# Nanobody designs against a DUF2190 domain-containing protein

The target, a DUF2190 domain-containing protein from Betaproteobacteria: MSAFHITTDGVSVVTGAASASVAIPSTSAGTPPKFVRVAASAECYVRPGIGAGTTATSNSILVQPADSVVLAVFGLTHIGYIQGQAAARLNIVPIENLQ

The starting nanobody and first baseline, numbered sequentially along the chain: EVQLVESGGGLVQPGGSLRLSCTTSTSLSGIVYVGWYRQAPGKQRELVASIFSSGSTKYADSMKGRFTISRDNARNTVFLEMNNLTTEDTAVYYCNAFHRQSLFRVKQYWGQGTQVTVSS

The two are predicted to dock like this:
């Protein structure tokens, strides 16, 4: 049974050796989500934060290809990300839980 | 691994009341969000009420003043008190919880659901 209401497109980025960030995608209502699902094609690291200067390091949240993660992102604006050994496609989608 | 067990459903007459319980297998101090959802046959699952670890609560508009969500940390239980029930409240009610794994990472869990039937 699917638990998530995912009714809008999120964002996809490609990770690199240097940390970068992306704005957390809005819900279909145009509002900030409280939770996002994050999945990646290869090992990488992510960190939610505030502002475009948000960064991730190898001590940040691990995302593996077989193990997507859900992040609580209340009041946050960006996801920082960095590759592991190789570039990964990172997909971030809002979870449309009823706010 | 967190398990959620709903209870308290059943058959009730219109105008009656029920209290649903969602008991977690772990301390509620690690649960950042609990939502009660319901799904009637042929309809999409919809939020009924939710409570965040901050104590903030939300209710769907159609439940205004009839339903109350609350937490009992000592019992690892979240309650949904439902009053003035009508046949339109007939549905399977599900507990949804997000368990904190780290500063930001959470895992979502669902219970098996409990049937509420409002019928004369």

All structures and binding effects here are predicted by computation and are not experimental findings.

## Phe98Leu/Val106Ser

Problem: Is the Phe98Leu/Val106Ser design a poorer binder than the baseline?

Solution: Yes, it is predicted to be poorer. In the baseline's CDR3 loop, Phe98 rests against target Phe4 and Phe35, while Val106 touches target Phe35 and Val70 and forms a backbone hydrogen bond with Val70. The new design cannot be placed reliably. Smaller side chains, one of them polar, probably cover this hydrophobic patch less well.

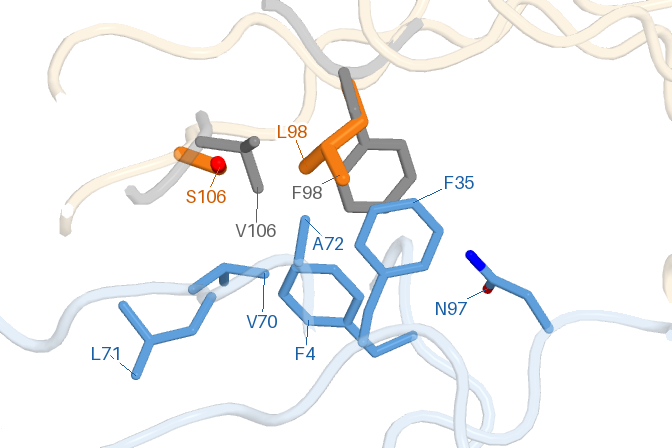
Phe98Leu/Val106Ser overlaid on the baseline pose near target Phe4, Phe35 and Val70, with old side chains gray, new ones orange and target residues blue. Dashes in these pictures mark polar contacts in a single prediction; the text counts only contacts that most of the models share.

## Leu103Glu/Phe104Tyr

Problem: Does Leu103Glu/Phe104Tyr show enhanced affinity over the baseline?

Solution: Yes, predicted affinity is enhanced, and this becomes the baseline. Neither leucine nor glutamate at binder position 103 makes a lasting contact. Tyr104 keeps the phenylalanine's contacts with target Pro48 and Leu76 and its backbone hydrogen bond to Ala72, though Ile61 drops out in this model. The contacts do not explain the gain, and neither replacement can be credited alone.

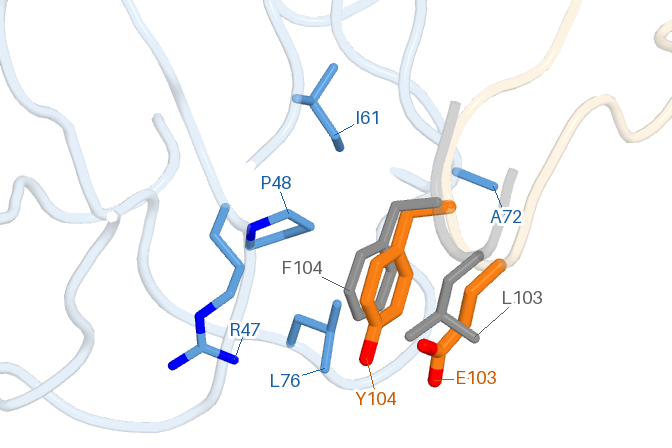
Leu103Glu/Phe104Tyr with target Pro48, Ile61, Ala72 and Leu76.

## Tyr33His/Tyr104Asn

Problem: Any binding penalty from Tyr33His/Tyr104Asn?

Solution: Yes, a large predicted penalty. The baseline's Tyr33, in CDR1, lies against target Phe35, and its Tyr104 against target Pro48 and Leu76. With smaller, more polar side chains at both positions, the binding pose is uncertain, perhaps because too much nonpolar surface is lost.

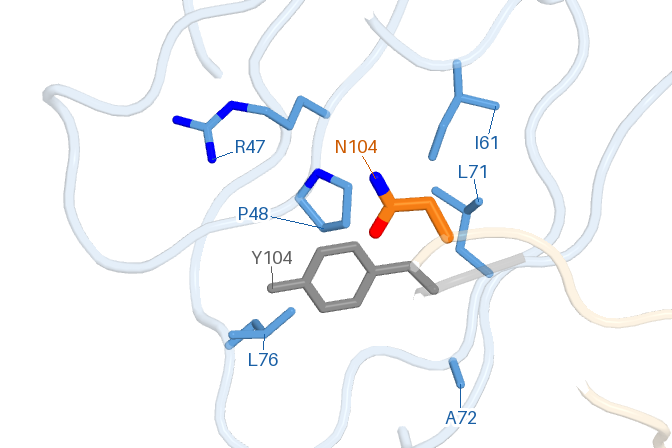
Tyr104Asn overlaid on the baseline pose near target Pro48, Ile61 and Leu76.

## Phe52Glu

Problem: True or false: Phe52Glu would outperform the baseline in binding.

Solution: True, it is predicted to outperform it and is carried forward. Phe52, in CDR2, touches target Lys34 and Phe74. Glutamate keeps both contacts and adds a salt bridge to Lys34, the likely source of the gain. Binder Val32 also reaches target Phe74, and binder Tyr33 reaches Lys34.

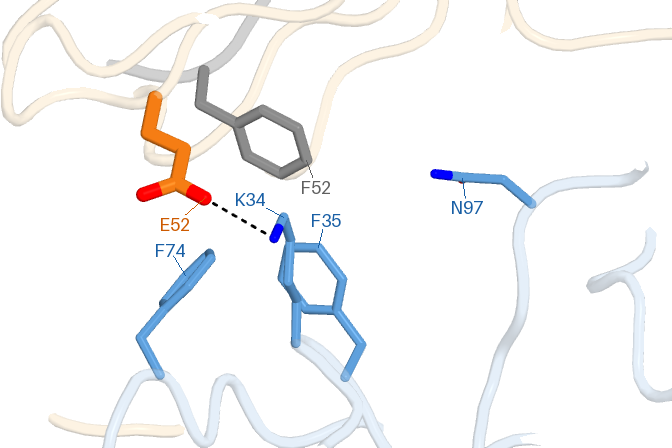
Phe52Glu with target Lys34 and Phe74.

## Phe98Met/Val106Phe

Problem: Could you advise whether Phe98Met/Val106Phe weakens or strengthens the binder's grip?

Solution: It greatly weakens the predicted grip. Binder Phe98 and Val106 both sit against target Phe35 and Val70 in the baseline, whereas the new design has no dependable pose. Both replacements are hydrophobic, which suggests that shape matters here too.

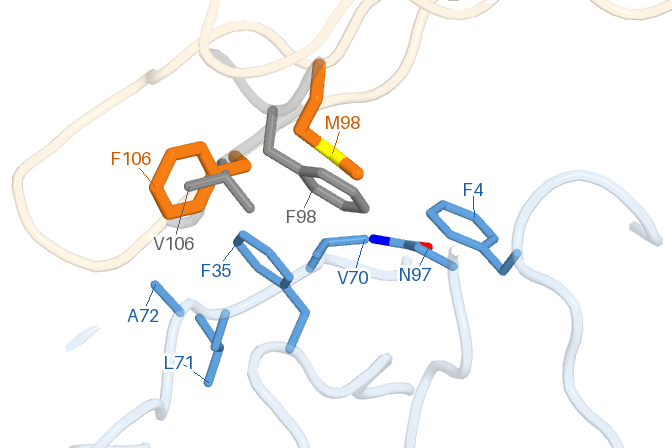
Phe98Met/Val106Phe with target Phe35 and Val70.

## Phe98Tyr/Arg105Leu

Problem: Is Phe98Tyr/Arg105Leu a poorer binder than the baseline?

Solution: No, it is predicted to be about equivalent, and the baseline stays. Tyr98 preserves the ring's contacts with target Phe35 and Val70. Leu105 still touches target Val69 but gives up the arginine's salt bridge to Asp67. Elsewhere, contacts form with target Leu98 and lapse with target Phe74 and Ile61, to little net effect.

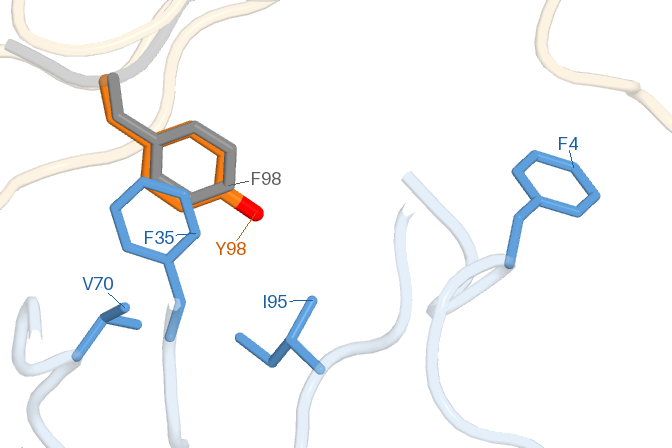
Phe98Tyr with target Phe35 and Val70.

## Phe98Tyr/Val106Met

Problem: Does Phe98Tyr/Val106Met show enhanced affinity over the baseline?

Solution: No, predicted affinity is sharply diminished. The baseline's fit against target Phe35 and Val70 gives way to an uncertain pose. Since Tyr98 is tolerated in the previous design, suspicion falls on Met106, which may be too long for the valine's place.

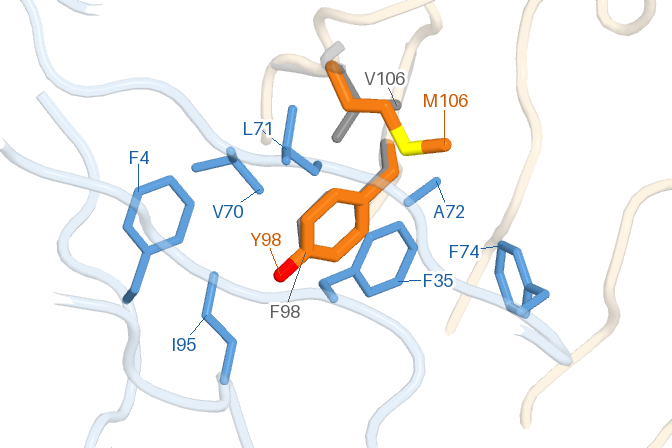
Phe98Tyr/Val106Met overlaid on the baseline pose near target Phe35 and Val70.

## Tyr104Met

Problem: Any binding penalty from Tyr104Met?

Solution: Yes, the predicted penalty is large. In this baseline, Tyr104 touches target Pro48, Ile61 and Leu76. Methionine loses Ile61 but keeps the others and the backbone bond to Ala72. That loss hardly explains the drop, since an earlier Tyr104 model also lacks it. A flat, rigid ring may simply fit better than a flexible chain.

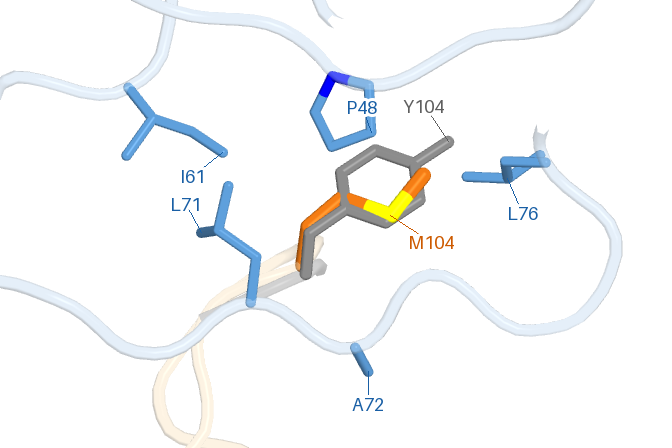
Tyr104Met with target Pro48, Ile61, Ala72 and Leu76.

## Glu52Asp/Tyr104Trp

Problem: True or false: Glu52Asp/Tyr104Trp would outperform the baseline.

Solution: False, it is expected to underperform. Trp104 retains the tyrosine's contacts, but Asp52 loses both target Phe74 and the salt bridge to Lys34. Aspartate has glutamate's charge on a chain one carbon shorter, so reach is the likely problem, although a cost from tryptophan cannot be excluded.

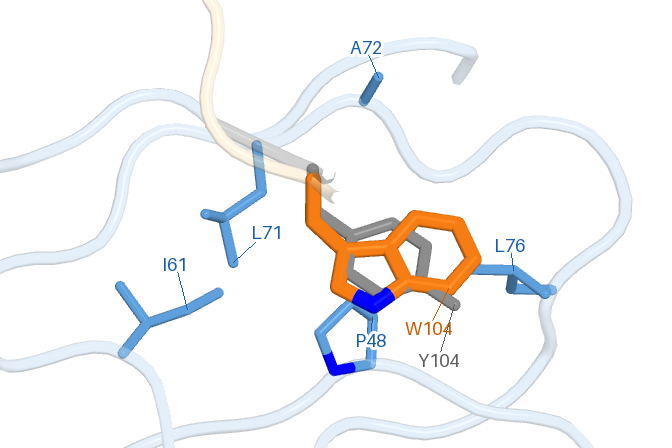
Tyr104Trp with target Pro48, Ile61, Ala72 and Leu76.

## Arg105Leu

Problem: Could you tell me whether Arg105Leu weakens or strengthens the grip?

Solution: Neither: the predicted grip is essentially unchanged, and the baseline keeps Arg105. Leucine holds on to target Val69 while the salt bridge to Asp67 disappears. Binder Val32 and Trp110 also lose touch with target Phe74 and Ser2, respectively. This salt bridge apparently contributes little.

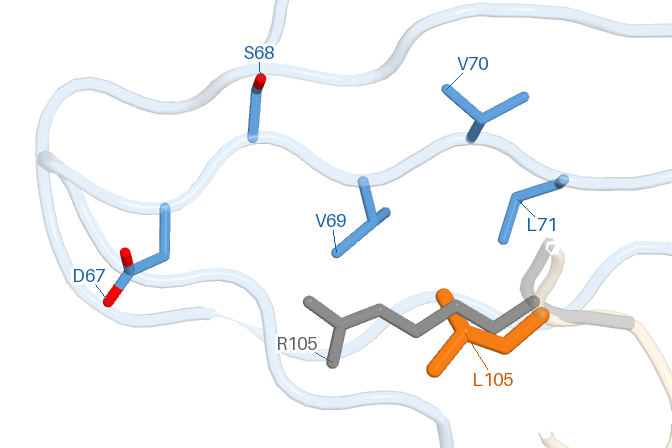
Arg105Leu with target Asp67 and Val69.

## Tyr33Leu/Arg105Tyr

Problem: Is Tyr33Leu/Arg105Tyr a poorer binder than the baseline?

Solution: Yes, far poorer in the prediction, with no reliable placement. The baseline's Tyr33 touches target Lys34 and Phe35 and hydrogen-bonds to Asn97, and leucine offers neither a ring nor a hydroxyl. Arg105 has proved replaceable, pointing toward position 33, but a bulky Tyr105 could also fit badly beside target Val69.

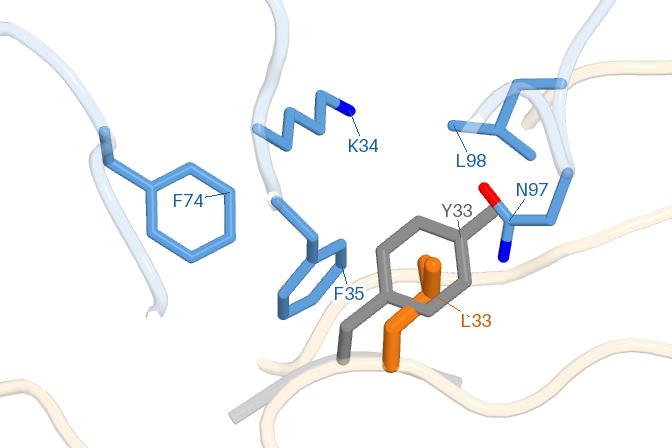
Tyr33Leu with target Lys34, Phe35 and Asn97.

## Val106Ile/Gln108Met

Problem: Does Val106Ile/Gln108Met show enhanced affinity over the baseline?

Solution: No, computed affinity falls steeply and the pose becomes uncertain. In the baseline, Val106 nestles against target Phe35 and Val70, and Gln108 against target Phe4. Even isoleucine's extra carbon may crowd the site, or losing the glutamine's polar tip may matter. This pair cannot separate the possibilities.

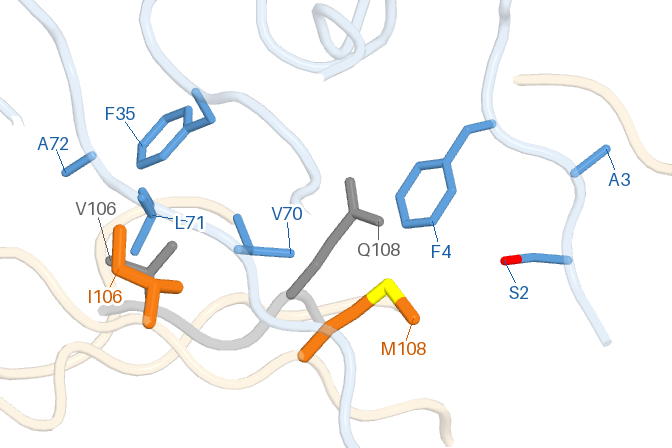
Val106Ile/Gln108Met with target Phe4, Phe35 and Val70.

## Tyr33His/Arg105Asn

Problem: Any binding penalty from Tyr33His/Arg105Asn?

Solution: Yes, a heavy one is predicted, and no trustworthy pose emerges. Histidine may not span target Lys34, Phe35 and Asn97 as Tyr33 does, while asparagine lacks Arg105's charge for target Asp67. Every design replacing Tyr33 so far fares badly, though always with a second replacement.

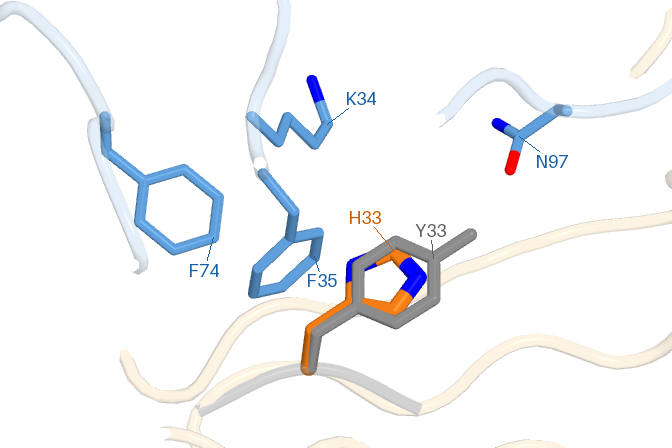
Tyr33His overlaid on the baseline pose near target Lys34, Phe35 and Asn97.

## Lys58Glu

Problem: True or false: Lys58Glu would outperform the baseline.

Solution: True, it is predicted to bind better and becomes the baseline. Lys58, in CDR2, has no stable contact, and in the starting design it sits near the like-charged target Lys34. Glu58 forms a salt bridge with that lysine, plausibly turning repulsion into attraction. Binder Trp110 also shifts from target Ser2 to Asn97.

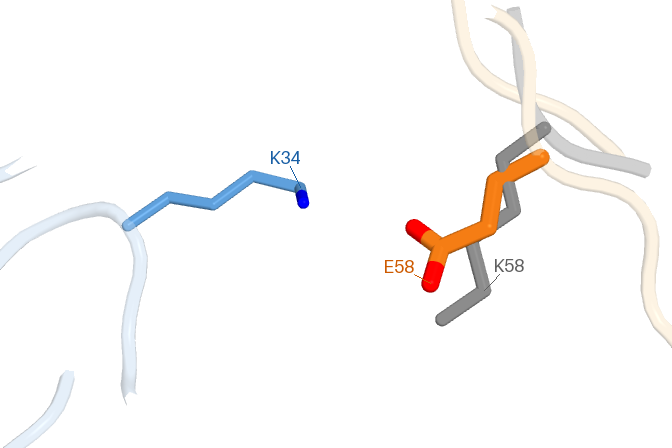
Lys58Glu with target Lys34.

## Glu52Trp

Problem: Would you kindly say whether Glu52Trp weakens or strengthens the grip?

Solution: It weakens the modelled grip greatly. Tryptophan touches target Lys34 and Phe35 but forfeits the glutamate's salt bridge and its contact with Phe74. Binder Tyr37 and Trp110 also lose target Asn97. Added bulk seems a poor substitute for a well-placed charge.

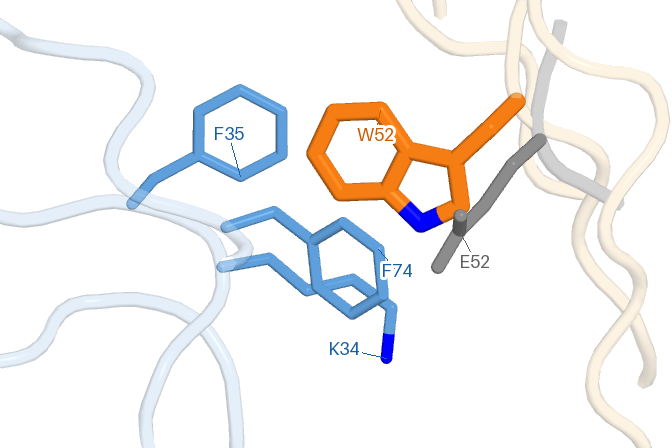
Glu52Trp with target Lys34, Phe35 and Phe74.

## Glu52Phe/Arg105Leu

Problem: Is Glu52Phe/Arg105Leu a poorer binder than the baseline?

Solution: Yes, it is predicted to be much poorer. Phe52 touches target Lys34 and Phe74 but cannot form the salt bridge, and binder Tyr33 loses Lys34. Position 105 trades target Ile61, its contact in this baseline, for Val69. Because Arg105Leu alone is neutral on an earlier baseline, losing Glu52 is the probable cause.

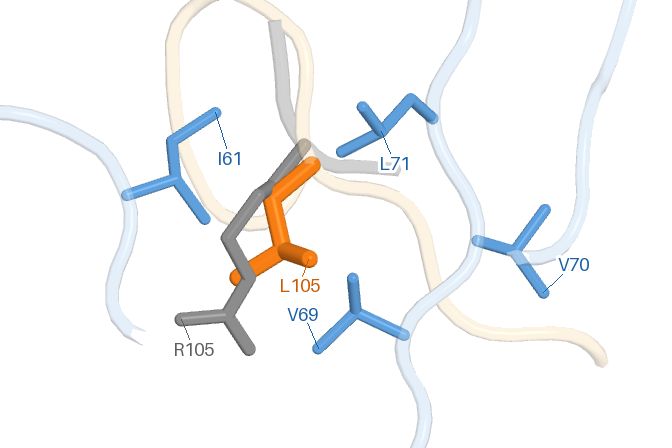
Arg105Leu with target Ile61 and Val69.

## Val32Pro/Phe98Ile

Problem: Does Val32Pro/Phe98Ile show enhanced affinity over the baseline?

Solution: No, expected affinity is greatly diminished, and the binder's position is unresolved. The baseline's Val32 touches target Phe35 and Phe74, and its Phe98 touches Phe35 and Val70. Proline may distort CDR1, while isoleucine removes an aromatic partner for Phe35. Either could be responsible.

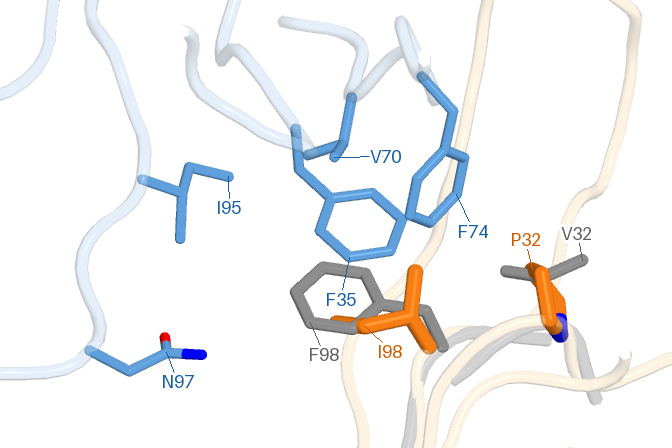
Val32Pro/Phe98Ile overlaid on the baseline pose near target Phe35, Val70 and Phe74.

## Arg105Leu/Gln108Glu

Problem: Any binding penalty from Arg105Leu/Gln108Glu?

Solution: None; the prediction shows a bonus, and both replacements are kept. Leu105 touches target Val69 in place of Ile61. Where Gln108 hydrogen-bonds to target Asn97, Glu108 bonds to Ser2 and the backbone of Ala3. Binder Tyr33 and Phe98 gain target Phe4, though Phe98 loses Val70. Given Arg105Leu's earlier neutrality, the carboxylate's hold on the target's N-terminal segment likely drives the gain, although Gln108Glu is not tested alone.

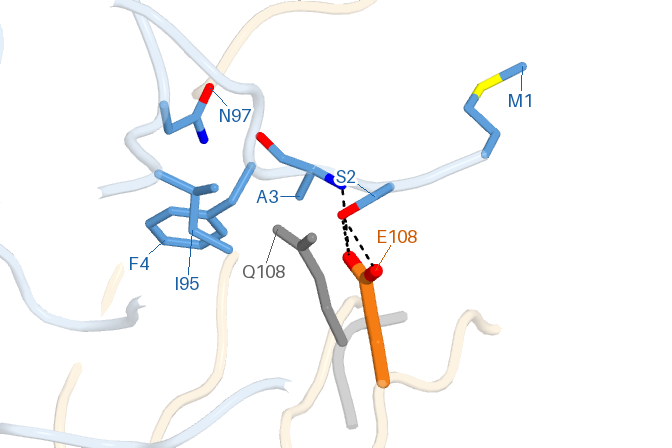
Gln108Glu with target Ser2, Ala3 and Asn97.

## What this target wants from a binder

The best design carries Phe52Glu/Lys58Glu/Leu103Glu/Phe104Tyr/Arg105Leu/Gln108Glu. Its interface is modelled with confidence, and it is predicted to bind far better than the starting nanobody.

Its sequence is: EVQLVESGGGLVQPGGSLRLSCTTSTSLSGIVYVGWYRQAPGKQRELVASIESSGSTEYADSMKGRFTISRDNARNTVFLEMNNLTTEDTAVYYCNAFHRQSEYLVKEYWGQGTQVTVSS

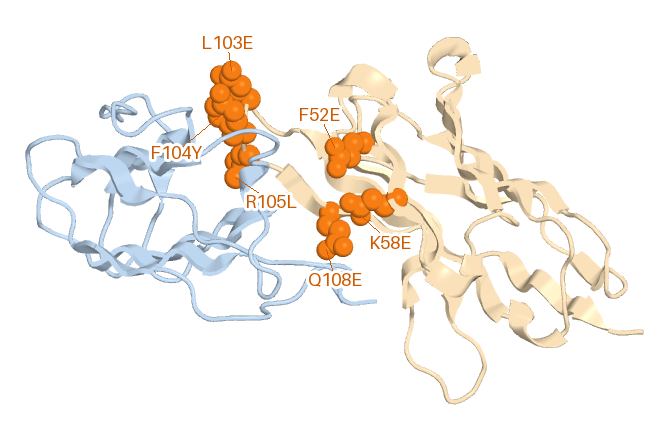
The final complex, with the target pale blue, the binder pale orange and side chains that differ from the start as orange spheres.

The predictions favor a closely fitted hydrophobic center around target Phe35, made of binder Val32, Tyr33, an aromatic ring at 98 and Val106. Val106 and Tyr104 also pair their backbones with target Val70 and Ala72. Position 104 appears to need a ring against target Pro48, Ile61 and Leu76, with tyrosine the best-supported choice.

Around that center, the predictions favor glutamates at binder positions 52 and 58 to pair with target Lys34, and probably another at 108 to hydrogen-bond with target Ser2 and Ala3. Binder position 105 accepts arginine or leucine, and Glu103 is carried without a steady contact.

They disfavor aromatic residues at 52, lysine at 58 and methionine at 104, and aspartate at 52 seems too short. Replacing Val32, Tyr33 or Val106, or removing the ring at 98, also looks risky, though that evidence comes entirely from paired replacements.